# Shaping a minibinder's interface with ElbB

On the isoprenoid biosynthesis protein ElbB, from unclassified Acidobacteriota, this 94-residue minibinder covers a surface made largely of loops, where aromatic side chains lie among acidic and basic ones. All structures here are predictions, and every effect on binding is computed from them rather than measured.

Target sequence, possibly a single domain: MSIGVLLGGCGYYDGTDAHEAVFTLLAIESAGERAILIAPDIDQDRVVDHLTGDEVSERRNVMRESARLARLPIHSLADTRPEDLEALIIPGGYGPVVNFSTGFARVGERRRLRGDVETFLGRCLAARLPIGCVSLGEIPLRTTLGEDLTVPESPRSATALAVDREKAIVHTPGSTAFTRLADVKAGIDAMVAGVLSLVQERRRQAAPAARNAPDPS

Starting binder: MIRVKLAHDEVLLAVNEMAYDKRLTPESRKAYREAYREVERFLAENGLLHRANAIAELELEESGGRERITVRALDDDGEVIDELELSVPFVLAS

Folding the sequences together gives this model.
């Protein structure tokens, strides 16, 4: 089972949340599944000194920074087809917001995604690909859909999930809602399990040979 | 003026976006980074930071080169239980 993991750099304020990315990879591996790591080959929007929170004058590449998390082959977004994936997971942090967008959005302004990201996610959504997301990792999806959803419903526990069964989207709150790494990990484990359940359901619906098997009755 | 009810992490996102928005002067961006920390502390003090989908009300009003940021902590019934008001420089880099 090929589970895409879409990364927006390596950080927190300027990249994908490093903890959420690693916990996602661990959850996929622990389930006996295979991750396919994906990042856009683009200039990073900003570089933040995480000791101070200040922006620094450096230039970085989102795919190169994401490779710090992958430690193995990573694919560019341009070289990745949604048809080759059985699911997609988007870990959080501010990277998926700031690096996948072409501009800034205040509350009440419409966020604009980069065209390549919007096209890729639009194809995933049109195919009803099971998609998991952690925390702010849902923002690119919500932006692609054009919906102004501001609050996903989730229970008050780390392992509860917000699930949109029509769109096959599973969300866990992540590190923006929980300080303890164990809670963040538990939520990501639950989210990956939910995504895999949707993949199995999709496989059953797409297996006409099983439906066409001779009826023993 | 903008007034919306948001999950606490979306309140923090809204402030963080201004903290790095290159349309603003470096001084304005730094003030928004400081405001981010004050909002985070306020949410934590009201027990909202570590509750999934805890709701706060965010009010933004820009006037005269400043933006007033009001964050209201809400209880489960939607009633305001505490309020933070900040004023930050809102100066465009042009």
């Amino acid at each position: 089972m090929s589970i895409g993991v879409l990364l927006g750099g390596c950080g927190y304020y300027d990249g994908t949340d490093a903890h959420e990315a690693v916990f996602t990879l661990l959850a996929i591996e622990s389930a006996g599944e295979r991750a396919i790591l994906i990042a856009p080959d683009i200039d990073q929007d900003r570089v933040v000194d995480h000791l101070t929170g200040d922006e620094v004058s450096e230039r970085r590449n989102v795919m190169r920074e994401s490779a710090r998390l992958a430690r193995l082959p990573i694919h560019s977004l341009a070289d990745t087809r949604p048809e080759d994936l059985e699911a997609l997971i988007i870990p959080g942090g501010y990277g998926p917001v700031v690096n996948f967008s072409t501009g800034f959005a205040r509350v009440g302004e419409r966020r604009r995604l980069r065209g390549d990201v919007e096209t890729f996610l639009g194809r995933c959504l049109a195919a009803r690909l099971p998609i998991g997301c952690v925390s702010l990792g849902e923002i690119p999806l919500r932006t692609t859909l054009g919906e102004d959803l501001t609050v996903p419903e989730s229970p008050r526990s780390a392992t509860a999930l917000a699930v949109d069964r029509e769109k096959a989207i599973v969300h866990t709150p992540g590190s923006t809602a929980f300080t303890r790494l164990a809670d963040v990990k538990a939520g990501i484990d639950a989210m990956v399990a939910g995504v895999l359940s949707l993949v199995q359901e999709r496989r059953r619906q797409a297996a006409p040979a099983a439906r066409n098997a001779p009826d023993p009755s | 003026m903008i007034r919306v009810k948001l999950a606490h992490d979306e309140v923090l996102l809204a402030v963080n976006e201004m903290a790095y928005d290159k349309r603003l002067t470096p001084e304005s961006r730094k003030a928004y980074r400081e405001a981010y920390r004050e909002v985070e502390r306020f949410l934590a003090e009201n027990g909202l930071l570590h509750r999934a989908n805890a709701i706060a009300e965010l009010e933004l009003e820009e006037s005269g080169g400043r933006e007033r940021i009001t964050v209201r902590a809400l209880d489960d019934d939607g009633e305001v239980i505490d309020e933070l008001e900040l004023s930050v420089p809102f100066v465009l880099a042009s």

Each variant is built on the current lead and compared with it. Target residues are labelled as such; all others are the binder's.

## The first helix and its neighbours

Replacing E with I at position 17, in the first helix, weakens the modelled interaction. E17 forms a salt bridge with target R111 and a hydrogen bond to the backbone of target A105. Isoleucine can make neither and only grazes them, which probably explains the loss.

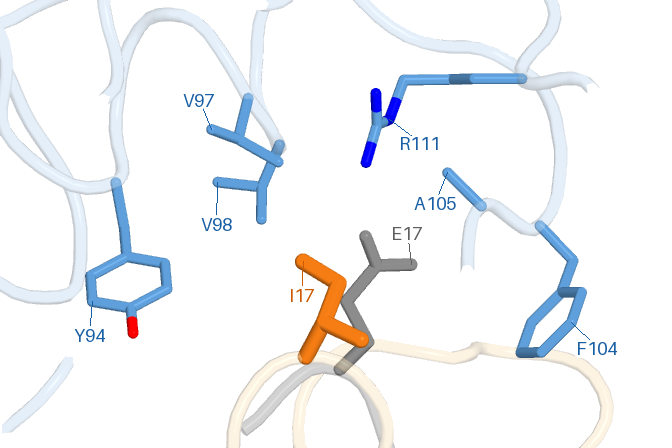
E to I at position 17 near target A105 and R111, with the old side chain gray, the new one orange and target residues blue. The close-ups each come from a single predicted structure, whose polar contacts are dashed; the text counts only contacts that most of the models share.

The next variant combines L to A at position 6, D to N at 21, L to F at 58 and E to R at 67. Predicted binding is much weaker, with no reliable placement on the target. Loop residue D21 had rested against target F104, and strand residue E67 had paired with target R106. Reversing that charge may cause repulsion, though no single replacement can be blamed.

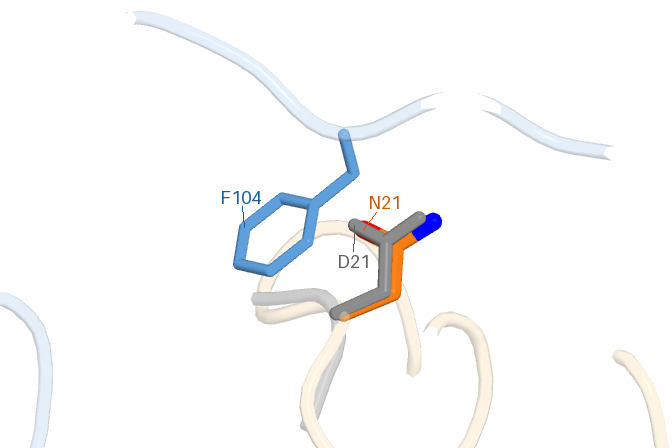
D to N at position 21 beside target F104, laid onto the lead's pose.

Together, L to Q at position 12, K to I at 22, R to L at 33 and A to F at 52 are computed to be very unfavorable, leaving the pose uncertain. In the lead, K22 pairs with target E55, and R33, in the second helix, with target D54. Hydrophobic substitutes cannot keep these salt bridges, one possible cause among several.

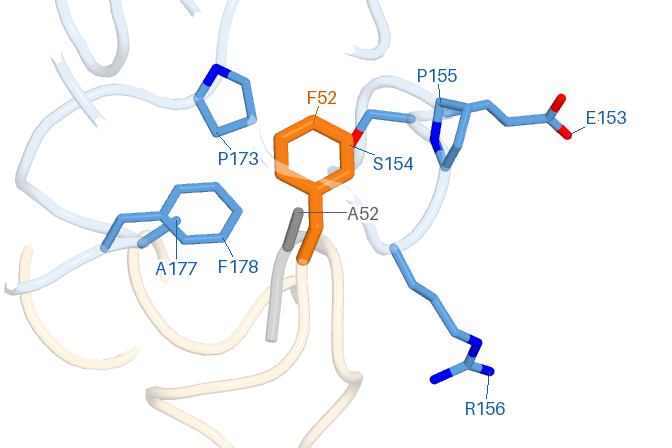
A to F at position 52 near target R156 and P173, laid onto the lead's pose.

L to D at position 13 is predicted to be very harmful, and the binder finds no dependable pose. L13 nestles against target Y94 and V97 from the first helix. Burying a carboxylate against these greasy surfaces is probably costly.

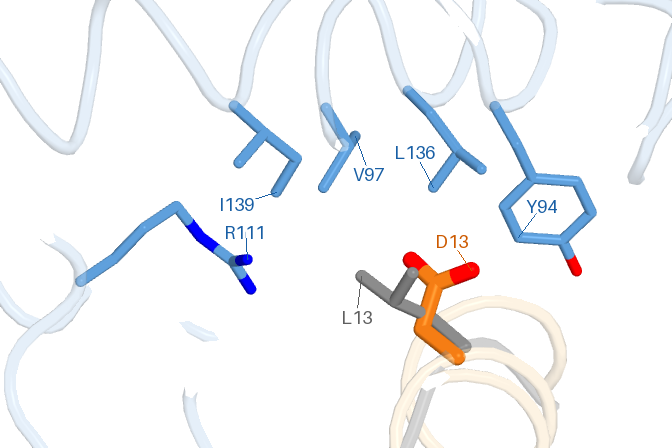
L to D at position 13 near target Y94 and V97, laid onto the lead's pose.

With Y to M at position 20, the modelled interaction gets far weaker and its geometry is unresolved. At the helix's end, Y20 lies against target R46 and V48 and hydrogen-bonds to the backbone of target G53. Methionine lacks both the flat ring and the hydroxyl, and either may matter.

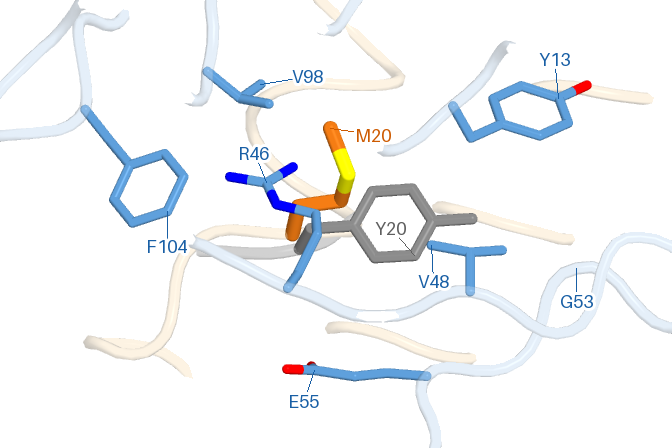
Y to M at position 20 near target R46, V48 and G53, laid onto the lead's pose.

## The loop after the second helix and the charged contacts

Replacing H with D at position 50 strengthens the modelled interaction. This loop residue gives up a hydrogen bond and close contact with target T179, so the benefit seems indirect. A52 gains a backbone hydrogen bond with target R156, R51 no longer crowds that like charge, and R29 and R33 form salt bridges with target E55. This variant becomes the current lead.

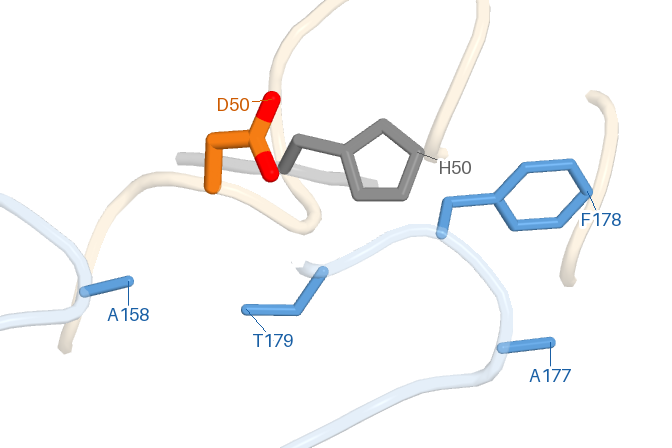
H to D at position 50 beside target F178 and T179.

With D to K at position 9, E to D at 10, A to S at 31 and A to M at 52, predicted binding is much stronger. In the first helix, K9 pairs with target E138, whereas D9 hardly reached the target. D10 pairs with target R142, as E10 did in the starting design before shifting to target L149. S31 makes no lasting contact.

M52 extends beyond alanine's reach to lie among target V151, L161, A162, H171, T172 and P173, and its backbone hydrogen-bonds to target S154. Matched charges and fuller packing plausibly both help, though their shares are unknown. All four replacements pass into the current lead.

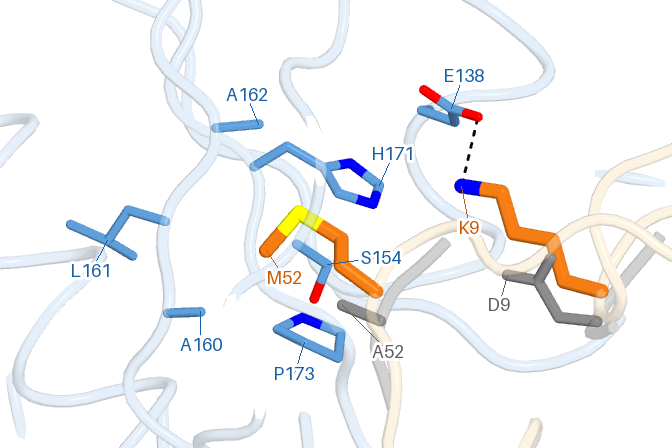
A to M at position 52 and D to K at 9, with target E138, L161, A162, H171 and P173.

Combining V to L at position 4, N to K at 16, K to E at 22 and R to Q at 29 is computed to be highly unfavorable, with no trustworthy pose. N16 had touched target Y94, and E22 would put an acid where lysine paired with target E55. Either change could contribute.

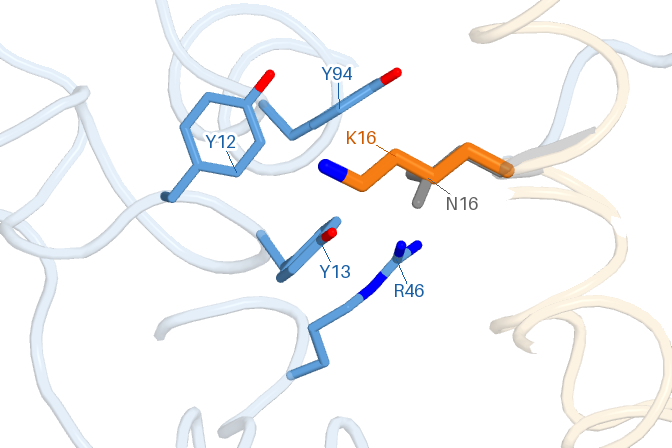
N to K at position 16 near target R46 and Y94, laid onto the lead's pose.

The set of M to F at position 18, R to K at 23, L to V at 49 and F to A at 90 is predicted to be very harmful, and the docking becomes doubtful. M18 had leaned on target R106, and loop residue L49 on target T176 and F178. A rigid ring or a shorter branch might fit these spots poorly.

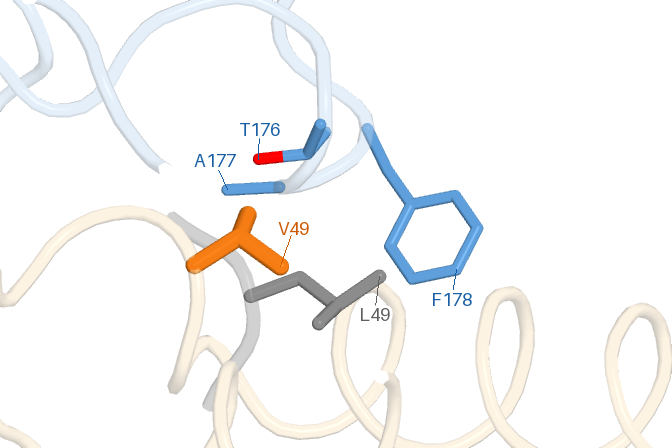
L to V at position 49 beside target T176 and F178.

D to Y at position 10 makes predicted binding weaker. The ring settles against target I139 and R142, but the salt bridge to that arginine disappears. Packing apparently does not repay the lost charge pair.

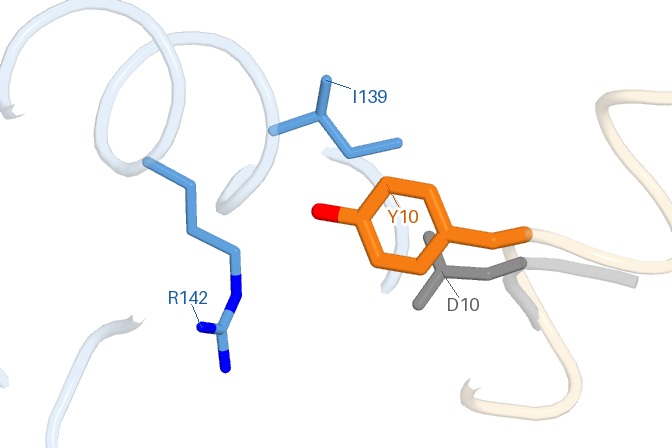
D to Y at position 10 beside target I139 and R142.

## The second helix and the flanking loops

K to D at position 22, R to K at 33, E to I at 40 and R to Y at 51 together greatly weaken the modelled interaction, and no convincing pose emerges. D22 cannot pair with target E55, and I40 cannot keep glutamate's hydrogen bond to the backbone of target A177. K33 retains the charge suited to target D54 but has less reach. The individual effects cannot be separated.

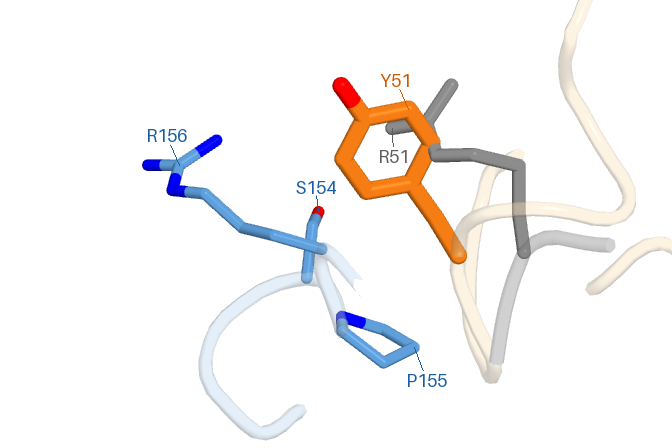
R to Y at position 51 beside target R156.

Y to F at position 36, in the second helix, is computed to be unfavorable. The ring still meets target Y94 but loses its hydrogen bond to it, along with contact with target Y13. The hydroxyl probably helps seat the helix, since L49 and M52 also lose some packing.

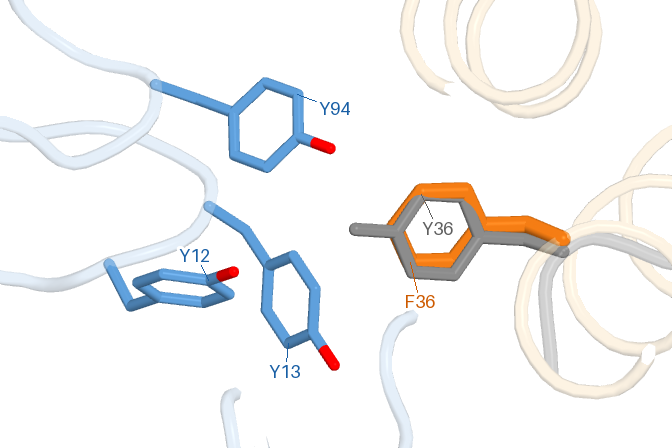
Y to F at position 36 near target Y13 and Y94.

Predicted binding falls sharply with M to Y at position 18, D to L at 21, M to H at 52 and L to M at 60, and the arrangement is uncertain. All four sites had touched the target. Histidine, stiffer and more polar, may suit the niche around target L161 less well than methionine, but it is not tested alone.

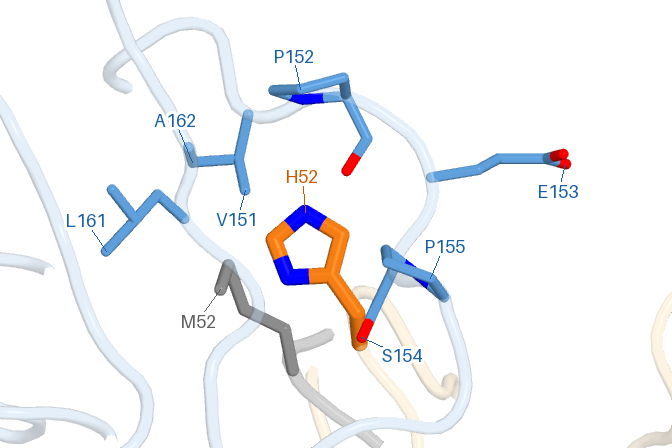
M to H at position 52 near target V151, L161 and A162, laid onto the lead's pose.

V to I at position 4, K to Y at 22, L to I at 49 and L to F at 58 are jointly predicted to be very harmful, without a credible pose. Strand residues V4 and L58 had only brushed target V107. Losing the salt bridge to target E55 or reshaping the contact with target F178 may matter more.

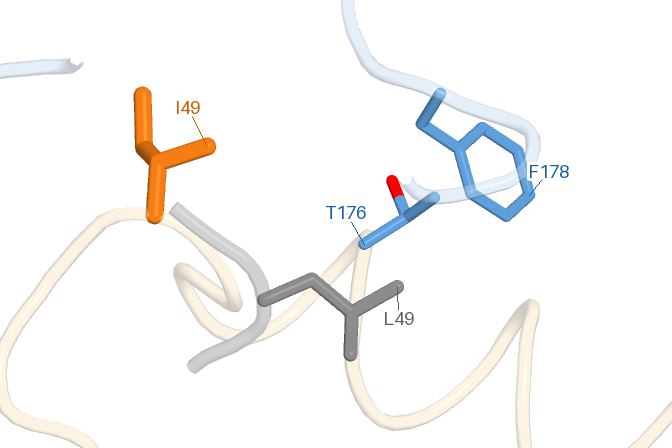
L to I at position 49 beside target T176 and F178, laid onto the lead's pose.

## Along the first helix and the loop beyond it

On its own, N to K at position 16 makes the modelled interaction far weaker and leaves the pose in doubt. Asparagine fits against target Y94, where a long cation may be crowded or repelled by nearby target R46. This replacement could by itself account for the earlier combination that contained it.

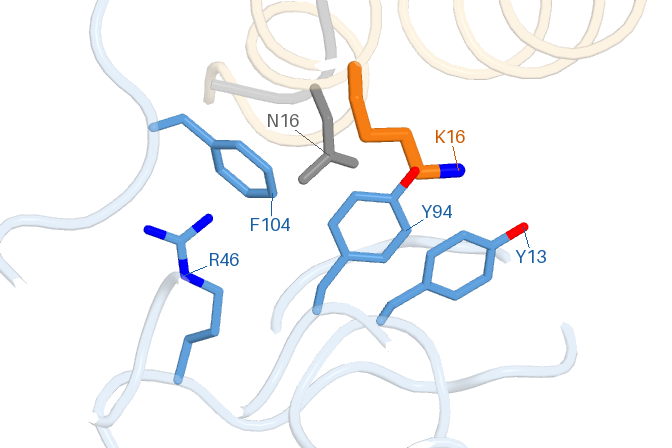
N to K at position 16 among target Y13, R46, Y94 and F104.

L to K at position 24 is computed to be unfavorable. Neither side chain in this loop holds a contact with the target, so direct contacts do not explain the result. M18 loses target R106 and L49 loses target F178, suggesting a shift in fit.

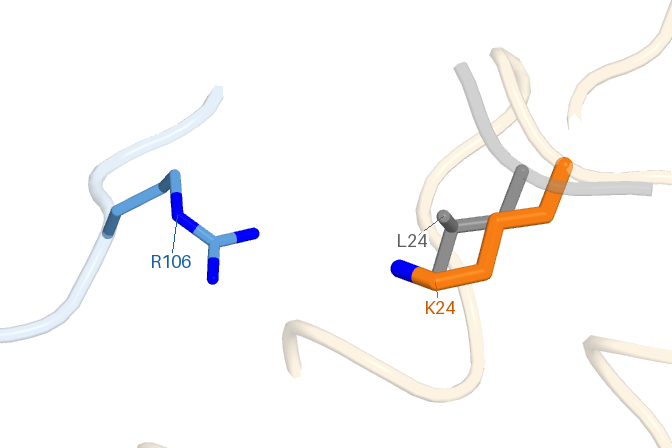
L to K at position 24, with target R106.

With I to L at position 2, K to R at 9, N to I at 16 and R to Q at 23, predicted binding is much weaker. Locally the changes look reasonable: L2 meets target V107, R9 keeps the salt bridge to target E138, I16 touches target Y13 and Y94, and Q23 removes a like charge near target R106. Yet E40, A44 and L49 all lose their packing against target F178, which may outweigh those gains.

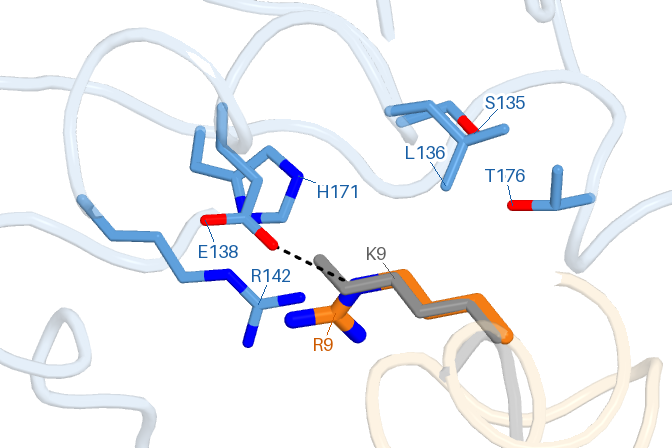
K to R at position 9 near target L136 and E138.

D to Q at position 10, L to W at 12, L to Y at 13 and R to H at 33 prove very unfavorable in the calculation, with no settled pose. Salt bridges to target R142 and D54 are put at risk, and larger rings may crowd target Y94.

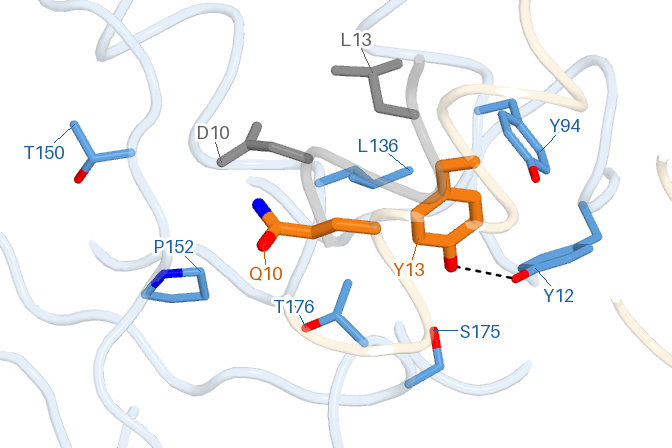
L to Y at position 13 and D to Q at 10, near target Y94 and L136, laid onto the lead's pose.

## The whole interface

The best design carries K9, D10, S31, D50 and M52. Its predicted binding is much stronger than the starting binder's, and its interface is modelled with confidence.

Its sequence: MIRVKLAHKDVLLAVNEMAYDKRLTPESRKSYREAYREVERFLAENGLLDRMNAIAELELEESGGRERITVRALDDDGEVIDELELSVPFVLAS

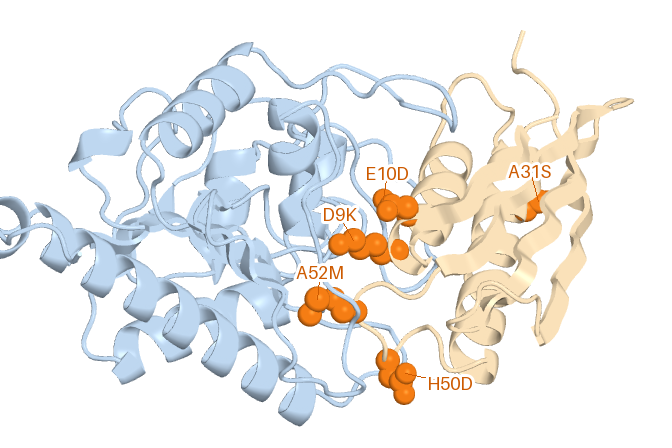
The final complex, target pale blue and binder pale orange, with side chains that differ from the start as orange spheres.

Around target Y94, the predictions favor hydrophobic L13, compact N16 and Y36 with its hydroxyl, alongside Y20 against target R46 and V48. They favor acids at positions 10 and 17, facing target R142 and R111, and aspartate over histidine at 50. On evidence from combined replacements only, they also favor K9, K22 and R33 opposite target E138, E55 and D54, flexible M52 near target L161, and preserved packing around target F178.

They disfavor aspartate at 13, methionine at 20, lysine at 16 or 24, and trading a salt bridge or hydrogen bond at 10, 17 or 36 for nonpolar contact alone.